# Tuning a nanobody against an EexN family lipoprotein

The target, an EexN family lipoprotein from Enterobacterales: MKKTIIISLAVFCGLLAGCDDKIHDVSYYKEHHEEAQKVSDKCKAGEITNDNCKNANEALYDLKRKEIMSQMLGRSNK

The starting nanobody (VHH): QVQLVESGGGMVQPGGSLRLSCAASGFNFGDTIMSWVRRAPGKGPEWVSDENPDTGIGYYADSVKGRFTISRDNAKNTLYLQMNSLKPEDTALYYCVKVDEYGGTFTFSWGQGTQVTVSS

Structure prediction before any mutation:
């Protein structure tokens, strides 16, 4: 009862995720916060292990850092 | 009880170096975002540096980038700021700031500050 098509890892990857072996840099993730969060979540789950993990996480930290500064200093750096 | 005690300030000539320390206690230091903030005479507070506690990567204001280095020693619960090539405009009261995140809101605990004076 195995009518399952044999899918190579490369084909499976391309079909499921619109897999993109492209490593997006930190600047990309700073402009795409929702995607950065999704990538970060997948990295924590072990589903992604490439440099997108560090780049997405660095972008998310930078966003948090700027929000921290805004709340900590309020209007100090007009 | 959270305690933050800054030290290492003093008077130096332009071009000199100082290393600030912030001894921390009463919380899980290794997991906590810590910042250096300074207040120059007659000015509001200015963010100087922070460090991602997970990666150890430091971030710096443009005015200090390349001259200042943030670091920490989790075994000693101590945050550091190495300040090189000091300028008169670096004269300020330097604070160590503990950042807490709670449900998307941040709260802050400040040390008493340590004075840095760079006289030409």

The site is a helical stretch of the target from Glu58 to Leu73. Numbering is sequential along each chain and follows no antibody scheme. The binder's CDR2 faces the polar end, around target Tyr61 and Arg65, while CDR1 reaches target Tyr61 and Ile68. CDR3 covers target Lys64, Glu67, Ile68, Gln71 and Met72, and framework residues meet the hydrophobic end, at target Met69, Met72 and Leu73.

All structures and binding effects here are model predictions, so experiments could tell a different story. Each mutant is compared with its parent, the best design up to that point.

## 1. p.Val99Thr

The binder with p.Val99Thr in CDR3 is expected to bind more avidly than the parent. Both side chains rest against target Ile68. Binder Ile33 picks up target Lys64, while binder Phe106 loses a backbone hydrogen bond to target Gln71. Threonine keeps valine's branched shape and adds a hydroxyl, but the contacts don't clearly explain the gain. This mutant becomes the parent.

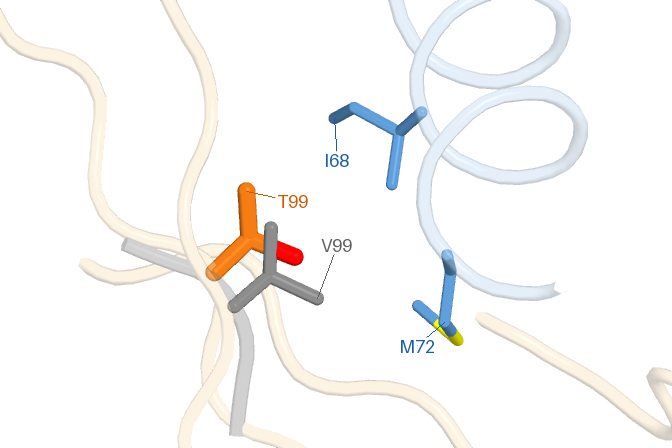
Position 99 in p.Val99Thr beside target Ile68 and Met72, with the old side chain gray, the new one orange and target residues blue. Throughout, dashed lines are the polar contacts of just the one model drawn; some don't hold up in repeat predictions, and the text doesn't count them.

## 2. p.Phe106Tyr

For p.Phe106Tyr in CDR3, predicted affinity is similar to the parent's. The ring still lies against target Glu67, Ile68 and Gln71, and the backbone hydrogen bond to Gln71 returns. However, both this residue and binder Ile33 lose target Lys64, so the effects may cancel. The parent stays.

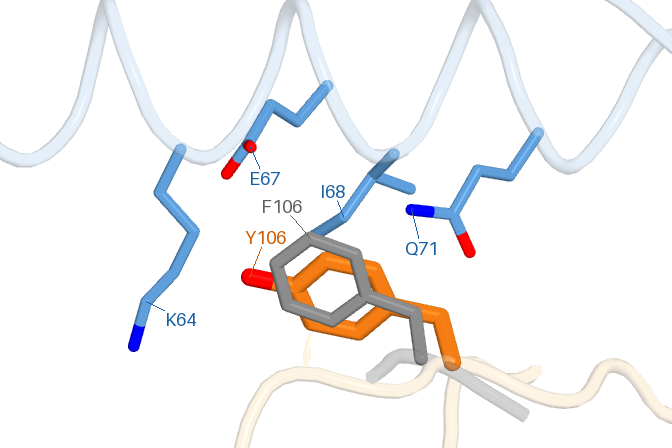
The p.Phe106Tyr change with target Lys64, Glu67, Ile68 and Gln71.

## 3. p.Ser35Phe

Set against the parent, the CDR1 mutant p.Ser35Phe is predicted to bind tighter. Serine only grazes target Met72, whereas phenylalanine reaches target Arg65, Ile68, Met69 and Met72. The ring probably fills spare room over this largely hydrophobic surface. Binder Val37 also gains contact with target Met72, and binder Phe106 regains its backbone hydrogen bond to target Gln71. The change is carried forward.

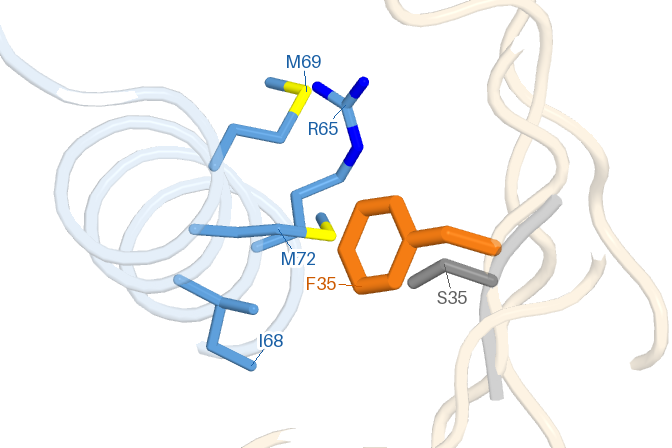
The p.Ser35Phe change with target Arg65, Ile68, Met69 and Met72.

## 4. p.Thr55Asn

Under p.Thr55Asn in CDR2, predicted affinity holds steady. Threonine hardly reaches target Glu58, while asparagine hydrogen-bonds to it. The new bond may only just repay the cost of pulling water off the amide and carboxylate. The change is not kept.

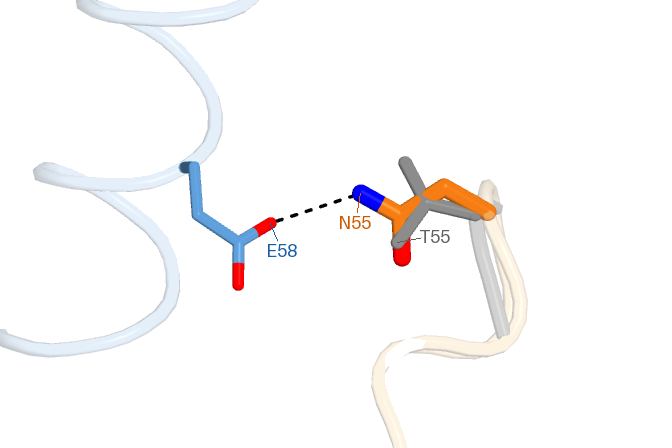
The p.Thr55Asn change beside target Glu58.

## 5. p.Asn52Lys

With p.Asn52Lys in CDR2, the binder is expected to bind less avidly than the parent. Asparagine hydrogen-bonds to target Glu58 and has a backbone hydrogen bond with target Tyr61. Lysine keeps only the packing against Tyr61. Binder Ile33 also loses target Lys64 and Ile68, and binder Phe35 loses target Arg65. A positive charge near a glutamate looks attractive, but no salt bridge appears, perhaps because lysine is too long.

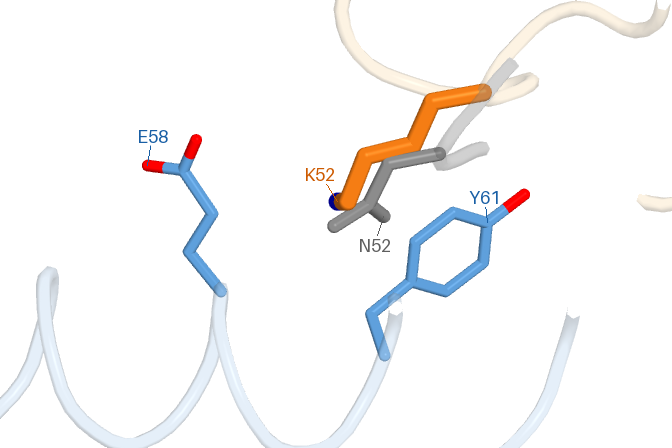
The p.Asn52Lys change with target Glu58 and Tyr61.

## 6. p.Tyr59Phe

The CDR2 mutant p.Tyr59Phe has lower predicted affinity than the parent. The ring still sits against target Tyr61 and Arg65, but removing the hydroxyl removes a hydrogen bond to target Glu58. No other contact changes, so that bond is the likely reason.

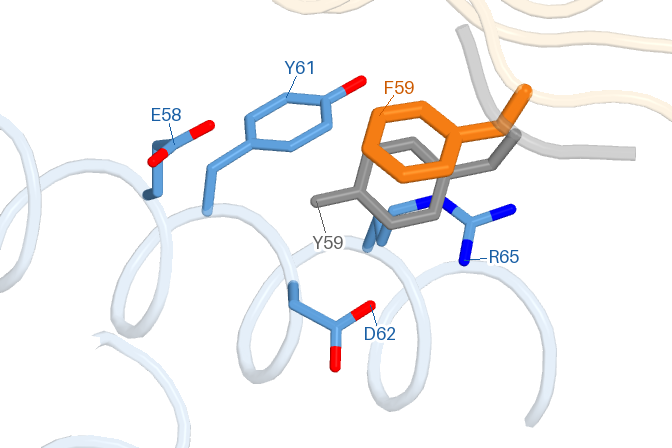
The p.Tyr59Phe change with target Glu58, Tyr61, Asp62 and Arg65.

## 7. p.Asp50Gln

Next to the parent, p.Asp50Gln in CDR2 is modelled as the weaker binder. Glutamine retains aspartate's hydrogen bond to target Tyr61 and its contact with target Arg65, but a neutral amide cannot keep the salt bridge to that arginine. Binder Ile33 also loses target Lys64, and binder Phe35 loses target Arg65 and Met69. Both charge and fit may matter.

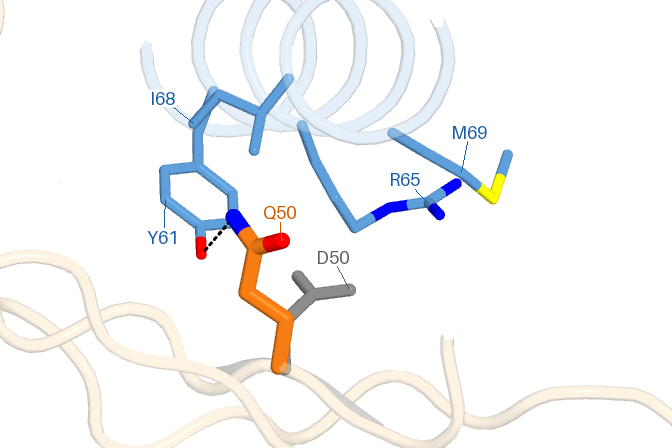
The p.Asp50Gln change with target Tyr61, Arg65, Ile68 and Met69.

## 8. p.Asp50Tyr

Under p.Asp50Tyr, predicted affinity drops far below the parent's. The mutant cannot be placed reliably on the target, so there are no new contacts to interpret. Tyrosine lacks the charge that pairs with target Arg65, and its ring plausibly crowds the space that aspartate occupies.

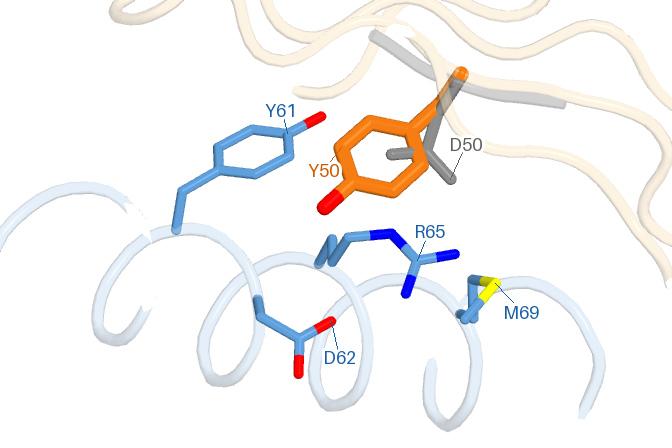
The p.Asp50Tyr mutant laid onto the parent's pose, with target Tyr61, Asp62, Arg65 and Met69.

## 9. p.Tyr59Glu

The binder carrying p.Tyr59Glu is expected to hold the target less avidly than the parent does. Glutamate still touches target Arg65, without forming a salt bridge, and gives up both the packing against target Tyr61 and the hydrogen bond to target Glu58. Repulsion from Glu58 may add to the cost.

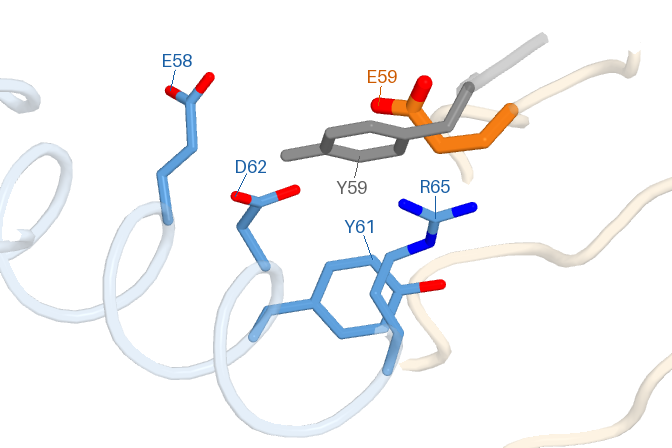
The p.Tyr59Glu change with target Glu58, Tyr61, Asp62 and Arg65.

## 10. p.Ile33His

For p.Ile33His in CDR1, computed affinity is lower than the parent's. Isoleucine spans target Tyr61, Lys64 and Ile68. Histidine stays on Tyr61, hydrogen-bonds to it and touches target Arg65, but leaves the other two. Meanwhile, binder Asp50 loses its own bond to target Tyr61, binder Phe35 loses target Arg65, and binder Phe106 loses target Glu67. The mutant seems to trade one hydrogen bond for another while sacrificing nonpolar packing.

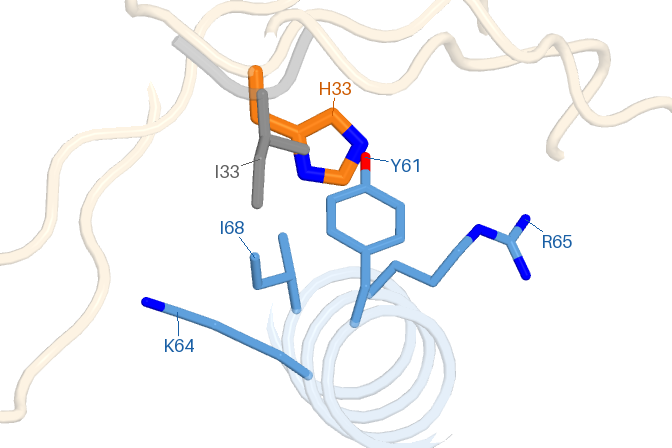
The p.Ile33His change with target Tyr61, Lys64, Arg65 and Ile68.

## 11. p.Asp50Thr

Compared with the parent, p.Asp50Thr is predicted to bind more weakly. Threonine touches target Arg65 but makes neither the salt bridge to it nor the hydrogen bond to target Tyr61. Binder Val37 and Phe106 also lose target Met72 and Glu67, respectively. A small polar side chain apparently cannot stand in for the carboxylate.

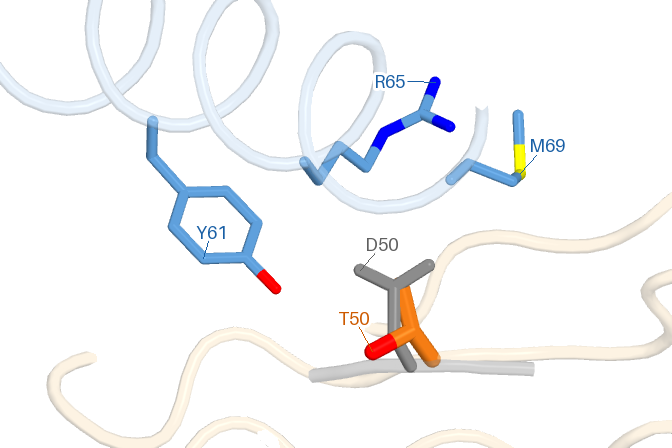
The p.Asp50Thr change with target Tyr61, Arg65 and Met69.

## 12. p.Pro53Trp

With p.Pro53Trp in CDR2, predicted affinity goes down from the parent's. Proline just brushes target Tyr61, and tryptophan, for all its size, finds no consistent partner. The contacts explain little here, though proline's rigid backbone may help shape the loop.

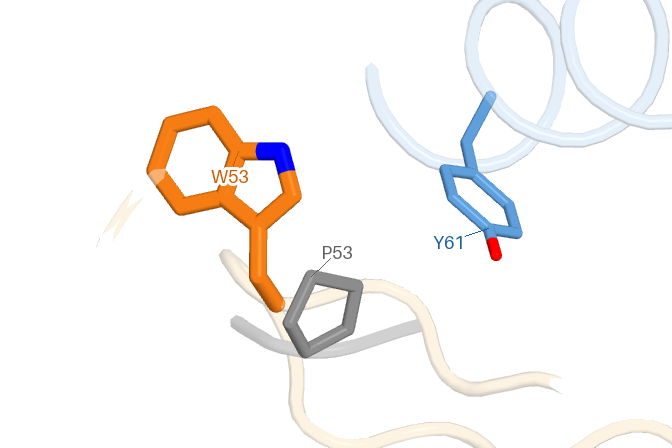
The p.Pro53Trp change beside target Tyr61.

## 13. p.Thr55Ser

The binder with p.Thr55Ser is expected to bind more avidly than the parent. Serine turns a glancing contact with target Glu58 into a hydrogen bond, and binder Asn52 now packs against that glutamate too. Asparagine at position 55 makes such a bond without benefit, so the bond alone is an unlikely explanation. The smaller serine may let the loop settle closer. This mutant becomes the parent.

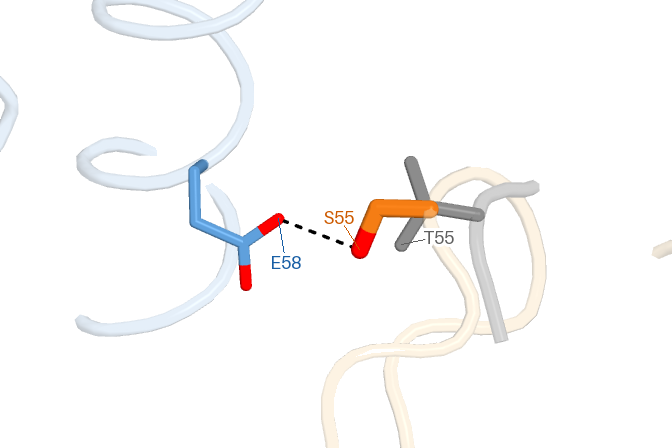
The p.Thr55Ser change beside target Glu58.

## 14. p.Asn52Arg

The p.Asn52Arg mutant has far lower predicted affinity than the parent. Arginine remains against target Tyr61 but loses both the hydrogen bond and the packing with target Glu58. As with lysine, binder Ile33 loses target Lys64 and Ile68, and binder Phe35 loses target Arg65. The repeated pattern suggests that a long cationic side chain here also disturbs CDR1 packing.

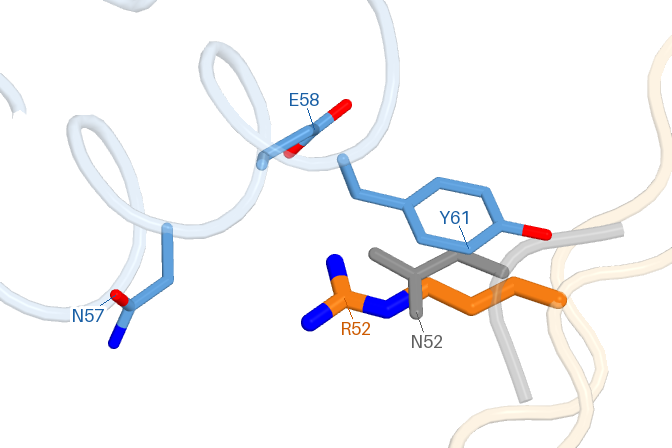
The p.Asn52Arg change with target Asn57, Glu58 and Tyr61.

## 15. p.Asp50Met

Against the parent, p.Asp50Met is modelled as a much weaker binder. Methionine touches target Tyr61, Arg65 and Ile68, but aspartate's hydrogen bond and salt bridge are gone. Binder Phe35 loses target Arg65 and Met69, and binder Asn52 no longer packs against target Glu58. Methionine probably leaves polar target groups without a partner while crowding its own neighbours.

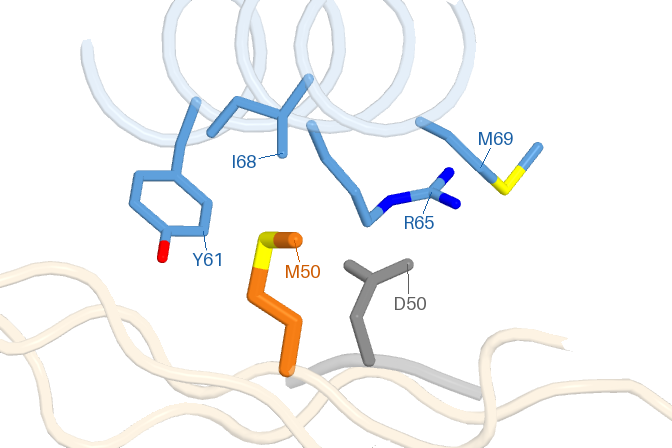
The p.Asp50Met change with target Tyr61, Arg65, Ile68 and Met69.

## 16. p.Phe106Tyr

Under p.Phe106Tyr, now in a parent carrying Phe35 and Ser55, predicted affinity stays about level. Tyrosine keeps target Lys64, Ile68 and Gln71, including the backbone hydrogen bond, and loses only target Glu67. The ring seems to do the work in both backgrounds, with no evident benefit from the hydroxyl. Phenylalanine stays.

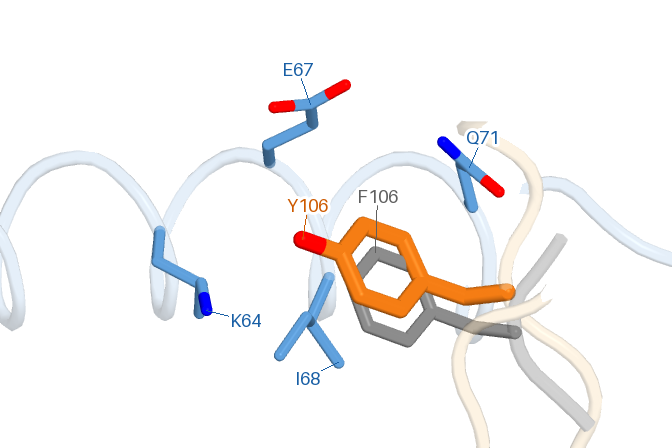
The p.Phe106Tyr change with target Lys64, Glu67, Ile68 and Gln71.

## The resulting design and what the target wants

The best design of the series: QVQLVESGGGMVQPGGSLRLSCAASGFNFGDTIMFWVRRAPGKGPEWVSDENPDSGIGYYADSVKGRFTISRDNAKNTLYLQMNSLKPEDTALYYCVKTDEYGGTFTFSWGQGTQVTVSS

This is mutant 13, which combines p.Val99Thr, p.Ser35Phe and p.Thr55Ser. It is predicted to bind far better than the starting nanobody, and its interface is modelled with confidence.

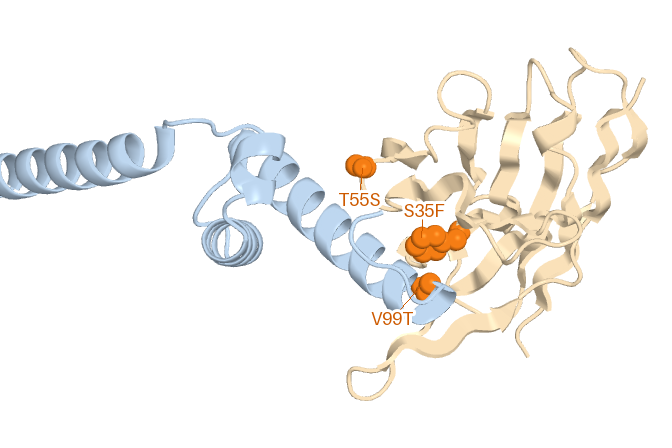
The whole final complex, with the target pale blue, the binder pale orange and side chains that differ from the start as orange spheres.

Over the hydrophobic part of the site, the predictions favor broad nonpolar coverage. On the binder, that means an aromatic Phe35 over target Ile68, Met69 and Met72, an aliphatic Ile33, and either phenylalanine or tyrosine at 106. Threonine is preferred to valine at 99, for unclear reasons. Binder Pro45, Trp47, Val97, Phe108 and Trp110 complete this surface, and binder Glu101 pairs with target Lys64, though none of these six is varied here.

At the polar end, the predictions favor precisely placed partners. Binder Asp50 supplies a short, negatively charged side chain for target Arg65 and Tyr61, while binder Asn52, Ser55 and Tyr59 offer hydrogen bonds to target Glu58. The changes to avoid on the binder are neutral replacements at 50 (especially large hydrophobic ones), long positive side chains at 52, loss of the tyrosine hydroxyl or ring at 59, histidine at 33 and tryptophan in place of Pro53.